# A nanobody against archaeal translation initiation factor 1A

The target is translation initiation factor 1A from a Candidatus Lokiarchaeota archaeon. Its site spans several strands and neighbouring loops, mixing charged and hydrophobic side chains.

Target sequence: MPSRKSNKNSPHTTRRVRLPDRQDDEMFALVIEIYGGDRMLLKCEDGVTRIGIIRGKIRKRMWCRLGDIVLCIPWDWETKVKGKKEKALIVWRYTRTQVYWLENNGYLNEHLDLNNI

Starting nanobody: QVQLVESGGGSVQAGGSLRLSCAASGNTDSVELYGWFRQAPGKEREGVAALLTFADERYYADSVKGRFTVSLDNAKNTVYLQMNSLKPEDTALYYCAAVLRIRGSRLNRETLYDYWGQGTQVTVSA

All structures and outcomes here come from computation, not experiment. Residues are numbered sequentially along each chain, without an antibody numbering scheme. Each step swaps binder residues in the running best, initially the starting nanobody.

## The tryptophans and basic residues

Step 1. Could you say whether the binder attaches better after Y59W/I102A?

Result: No, it is predicted to attach less well. In CDR2, W59 gains a hydrogen bond to target W77's backbone but loses tyrosine's bond to W75. In CDR3, A102 no longer reaches target L89. Either loss could matter.

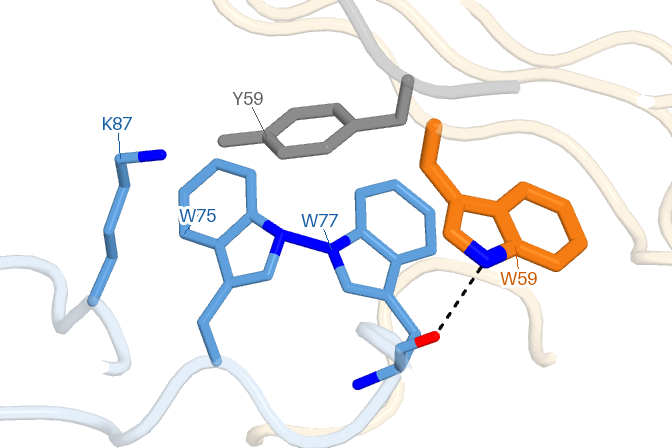
Y59W beside target W75, W77 and K87, with the old side chain gray, the new one orange and target residues blue. Each close-up shows one of several predicted models, with close polar atoms joined by dashes; the text counts only contacts that most of the models share.

Step 2. What's the likely effect of A50T/R101M/R103Q?

Result: Likely no real change. Binder positions 50, 101 and 103 still lie against target W77, R55 and D24, respectively. M101 removes a positive charge near target R18 and R55, but binder L107 loses its packing against W77, perhaps offsetting that.

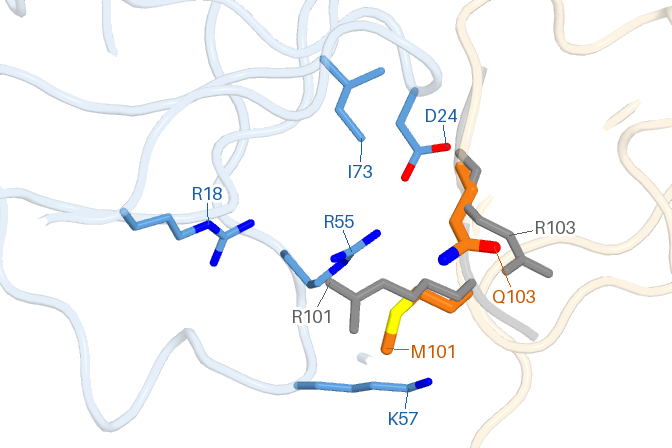
R101M/R103Q with target R18, D24 and R55.

Step 3. True or false: F54L/N108Q would favor binding.

Result: False; it is predicted to disfavor binding. Binder F54 covers target R55, G56 and L89, whereas the smaller leucine keeps only G56. Q108 reaches target E78 but gives up a hydrogen bond to W77's backbone.

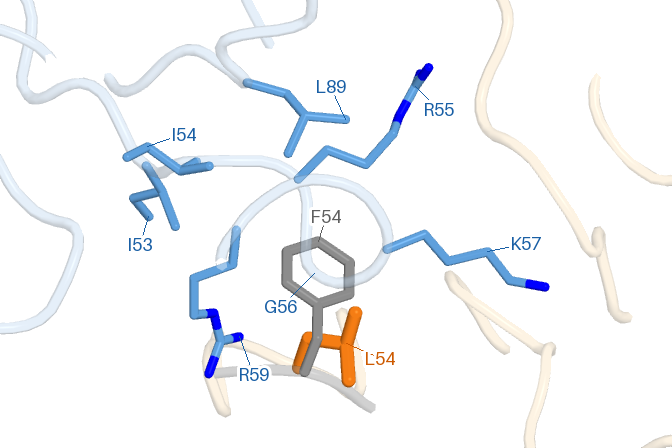
F54L with target R55, G56 and L89.

Step 4. Does E57K/L100D strengthen binding?

Result: No, predicted binding gets far weaker, with no reliable pose. Binder E57 forms salt bridges with target R39 and K87, which would probably repel a lysine. L100 only grazes target K57, so its part is unclear.

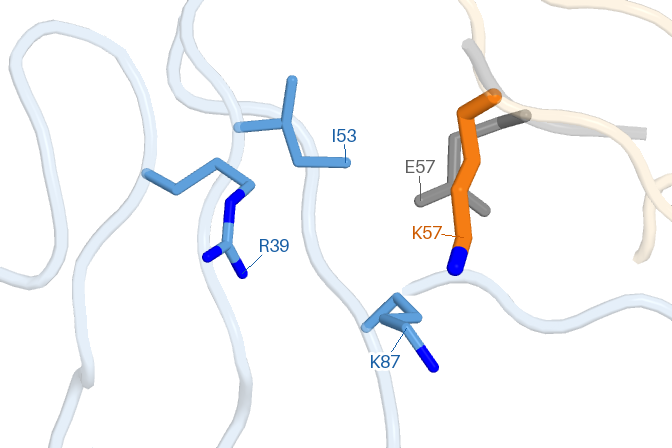
E57K with target R39, I53 and K87.

Step 5. Is F54L/E57W beneficial, detrimental or neutral?

Result: Strongly detrimental in the model, which cannot place the binder with confidence. Tryptophan cannot replace E57's salt bridges, and position 54 loses its ring, so two CDR2 anchors may be failing together.

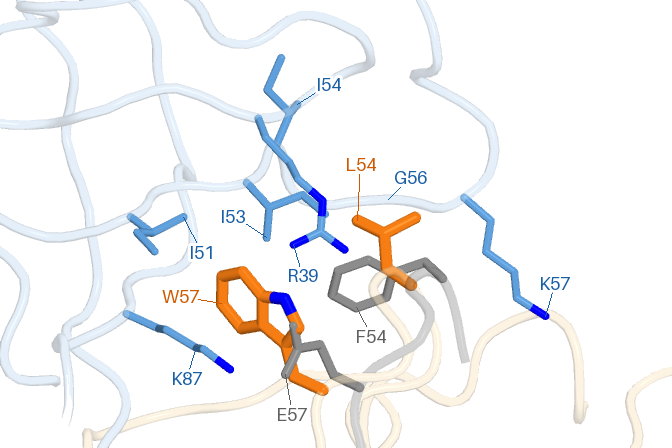
F54L/E57W with target R39, I53, G56 and K87.

## The CDR loops across the site

Step 6. Does the binder attach better after I102F/R106S?

Result: Yes, it is predicted to attach better, and this becomes the running best. Binder F102 loses a backbone hydrogen bond to target R55 but spans W75 as well as L89, a hydrophobic patch suited to a ring. Where R106 only brushed target D76 and T79, serine hydrogen-bonds to both. Either swap could supply the gain.

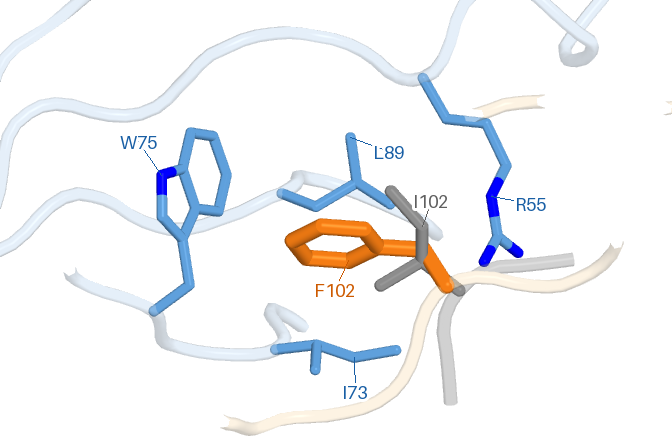
I102F with target R55, W75 and L89.

Step 7. What's the likely effect of F54L/S105L/L107I?

Result: Likely a large loss in binding, with no dependable pose. Besides removing the F54 ring, this alters two binder residues whose backbones bond to target D76. L107 also rests on target W75 and W77, a fit that isoleucine's earlier branching may spoil.

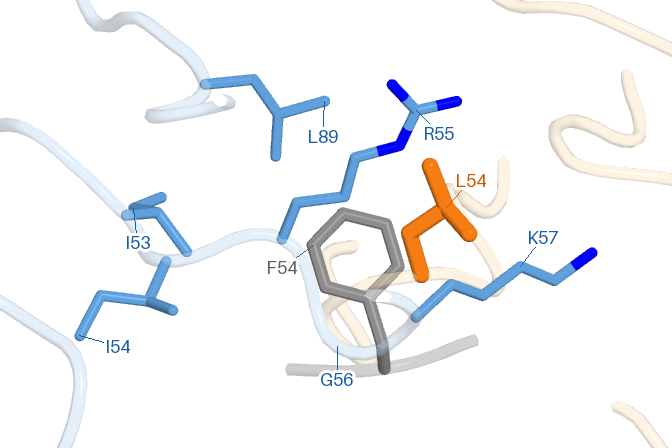
F54L with target I53, R55, G56 and L89.

Step 8. True or false: S30T/E57R/F102L would favor binding.

Result: False; predicted binding is far worse, and the pose is uncertain. Arginine at binder position 57 would face the positive R39 and K87 of the target, the likeliest culprit. The swaps also remove the F102 ring and alter CDR1's marginal contact with target K57.

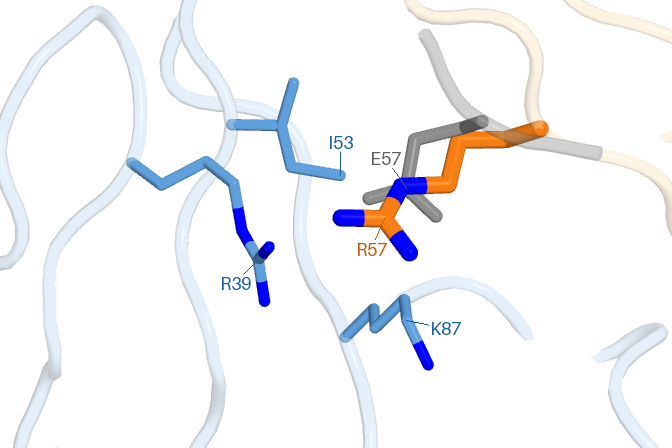
E57R with target R39, I53 and K87.

Step 9. Does A50L/R101I/S106H strengthen binding?

Result: No, modelled binding gets weaker. Binder L50 still meets target W77, and I101 sheds the charge near R55 while making little contact. H106 keeps a hydrogen bond to target D76 but loses serine's contacts with E78 and T79, perhaps because it is too bulky.

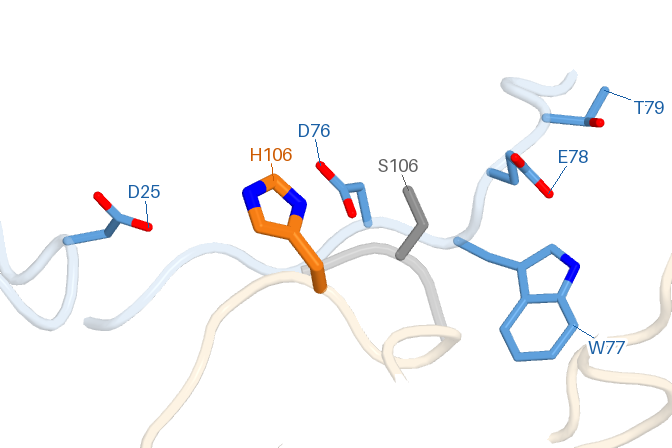
S106H with target D76, E78 and T79.

Step 10. Which label fits L52V/L100S: beneficial, detrimental or neutral?

Result: Beneficial, by prediction, and both swaps are carried forward. Binder V52 gives up leucine's packing on target W75, while position 100 still only grazes K57. Binder S105 gains a backbone hydrogen bond to target P74, hinting that CDR3 settles differently, but the swapped residues' own contacts do not explain the gain.

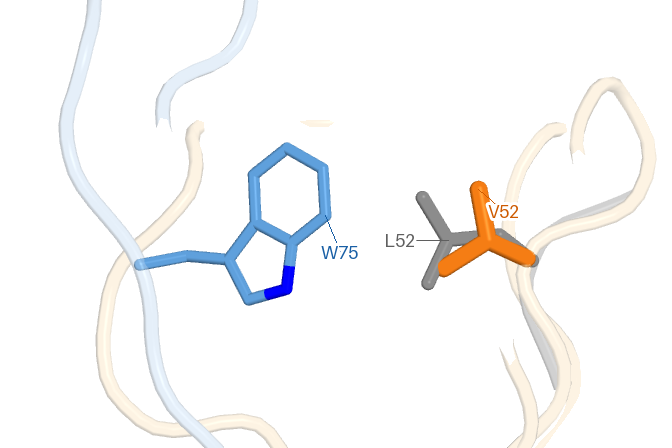
L52V beside target W75.

Step 11. Could you say whether S30N/R101E/S105D helps the binder attach?

Result: Yes, it is predicted to attach better, making a new running best. Binder N30 now packs against target K57. E101 replaces a positive charge near target R55 with a negative one, which may help although no salt bridge forms. D105 keeps the backbone bonds to target P74 and D76. The gain comes despite S106 losing its bond to D76, and no swap can be singled out.

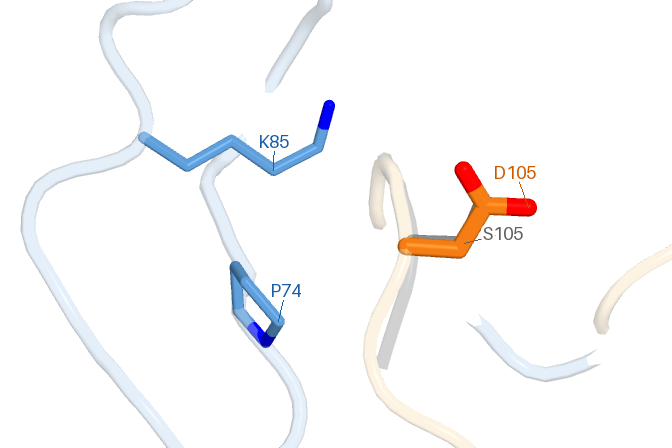
S105D with target P74 and K85.

## CDR3 and the loop around target W77

Step 12. What's the likely effect of E101W/L107R?

Result: Likely a large loss, and the model finds no convincing pose. Binder L107 nestles against target W75 and W77 while its backbone bonds to D76 and W77. A long, charged arginine probably disturbs this arrangement. W101 also removes the negative charge near target R55.

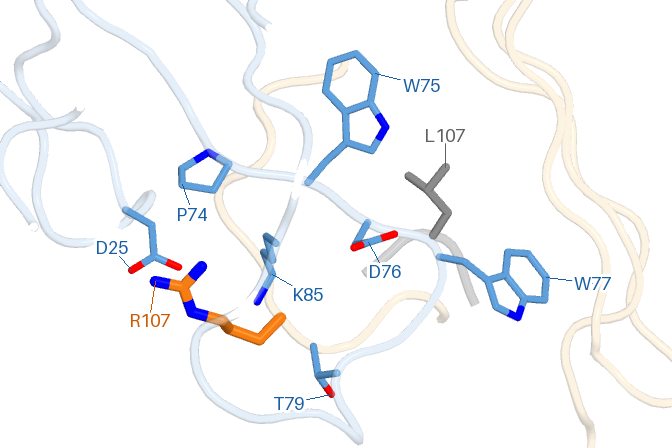
L107R, laid onto the earlier design's pose, with target W75, D76 and W77.

Step 13. True or false: S106H/L107N would favor binding.

Result: False; it is expected to disfavor binding strongly, leaving no trustworthy pose. Polar asparagine is a poor substitute for leucine against the target's tryptophans, and histidine may crowd the spot where binder S106 bonds to target T79's backbone.

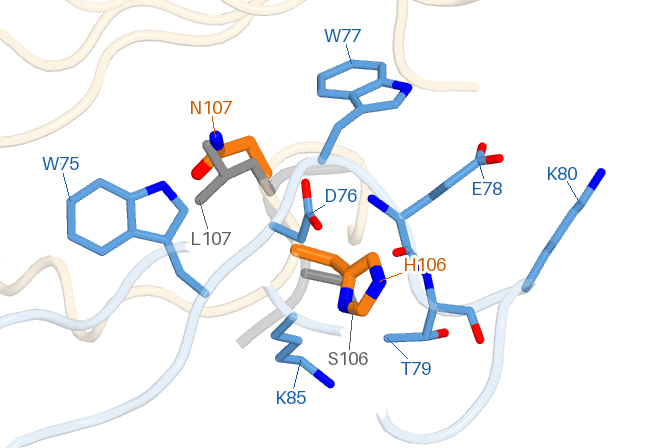
S106H/L107N, laid onto the earlier design's pose, with target W75, W77, E78 and T79.

Step 14. Does Y59L/F102W/L107F strengthen binding?

Result: No, computed binding gets far weaker, with no settled pose. Leucine cannot make binder Y59's hydrogen bonds to target W75 and K87. The other swaps enlarge two side chains that both touch W75, possibly overcrowding it.

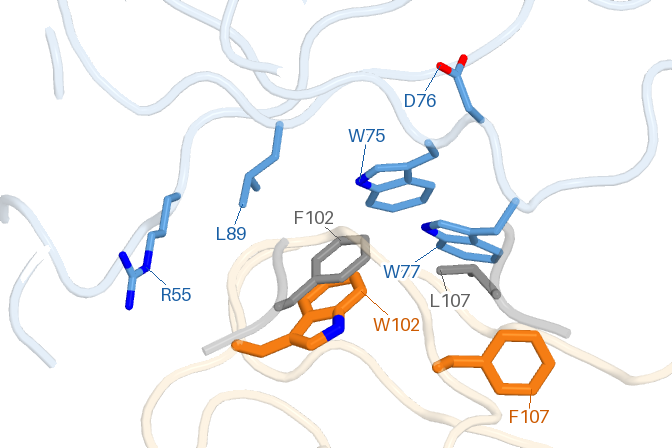
F102W/L107F with target W75, W77 and L89.

Step 15. Is E101R/S106R beneficial, detrimental or neutral?

Result: Detrimental, as modelled. Both binder positions revert to their starting arginines. R101 again puts like charge near target R55, while R106 lies against E78 and T79 without serine's hydrogen bond to the T79 backbone.

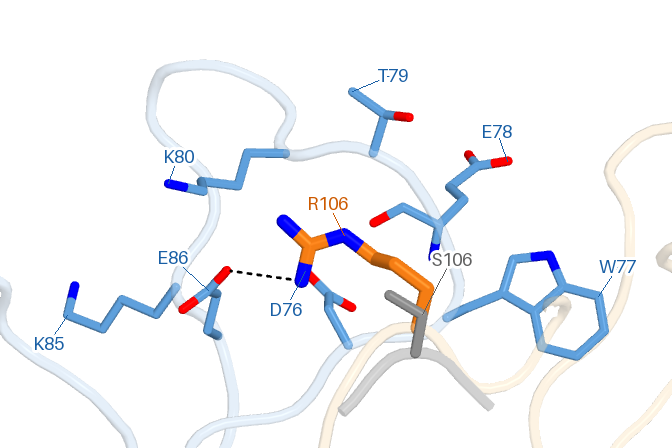
S106R with target D76, E78 and T79.

## The R55 region and the acidic loop

Step 16. Does the binder attach better after E32L/N108S?

Result: No, it is predicted to attach far less well. In CDR1, L32 loses glutamate's salt bridge to target R55 and its contact with K57. Binder F54 and F102 also lose hydrogen bonds to target R59 and R55, respectively. S108 still bonds to target W77 and loses only E78, so the missing salt bridge seems the likelier cause.

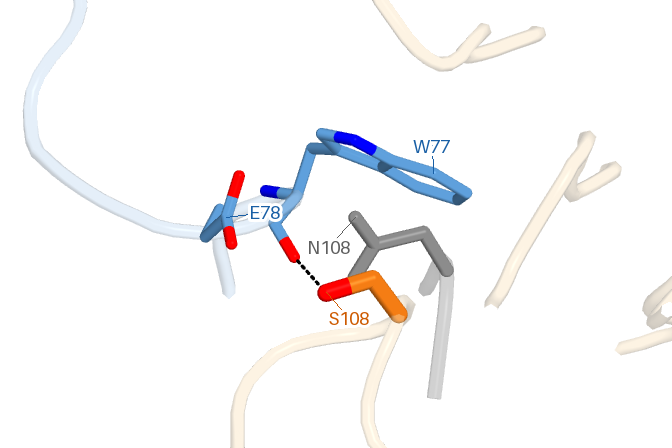
N108S with target W77 and E78.

Step 17. What's the likely effect of F54G/R103I?

Result: Likely a large loss, without a credible pose. Glycine removes the binder ring that covers target I53, R55, G56 and L89, and may loosen CDR2. Binder R103 makes only glancing contacts, so suspicion falls mainly on F54G.

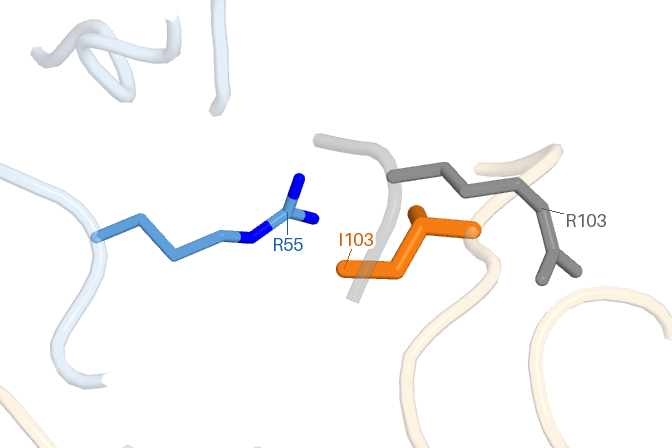
R103I, laid onto the earlier design's pose, beside target R55.

Step 18. True or false: F102L/S106M would favor binding.

Result: False; predicted binding is weaker. Binder L102 keeps phenylalanine's partners, though with a smaller surface. M106 touches more of the target, from D76 through T79 plus K85, but loses the hydrogen bond to T79, and binder D105 loses its bond to P74. The extra packing apparently does not compensate.

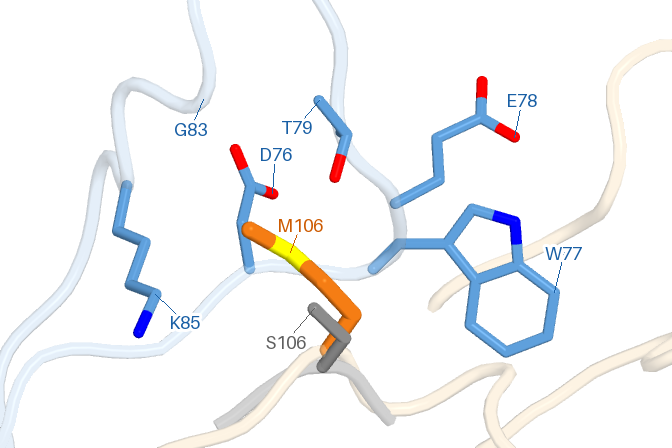
S106M with target D76, E78, T79 and K85.

## What this target wants from a binder

The best design overall comes from step 11 and carries S30N/L52V/L100S/R101E/I102F/S105D/R106S. It is predicted to bind far better than the start, with a confidently modelled interface.

Final nanobody: QVQLVESGGGSVQAGGSLRLSCAASGNTDNVELYGWFRQAPGKEREGVAALVTFADERYYADSVKGRFTVSLDNAKNTVYLQMNSLKPEDTALYYCAAVSEFRGDSLNRETLYDYWGQGTQVTVSA

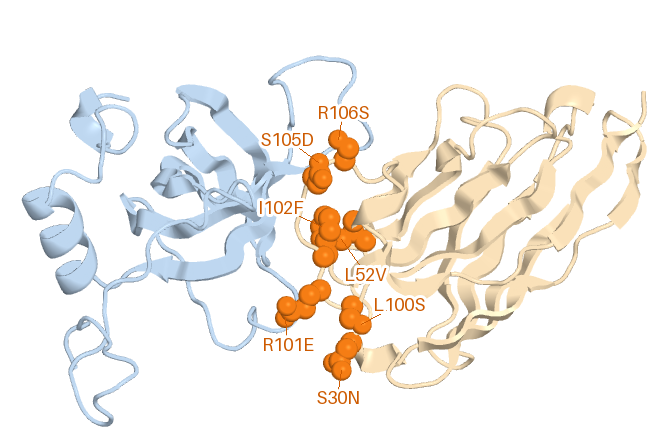
The final complex, with the target pale blue, the binder pale orange and side chains that differ from the start as orange spheres.

Because the swaps come in groups, each position's preference is an inference. The predictions favor acidic binder residues facing the target's basic ones: E57 with R39 and K87, E32 with R55, and more tentatively E101 near R55.

They favor phenylalanine at binder positions 54 and 102, both reaching target L89, and Y59 and L107 against target W75 and W77. Along the target's stretch from P74 to T79, they favor backbone hydrogen bonds from binder positions 105, 107 and 108, with a small, polar serine at 106.

They disfavor losing the charge of E32 or E57, shrinking F54, and putting bulk at 106. They also disfavor replacing L107, since every variant that does so fares far worse, even with another hydrophobic residue there.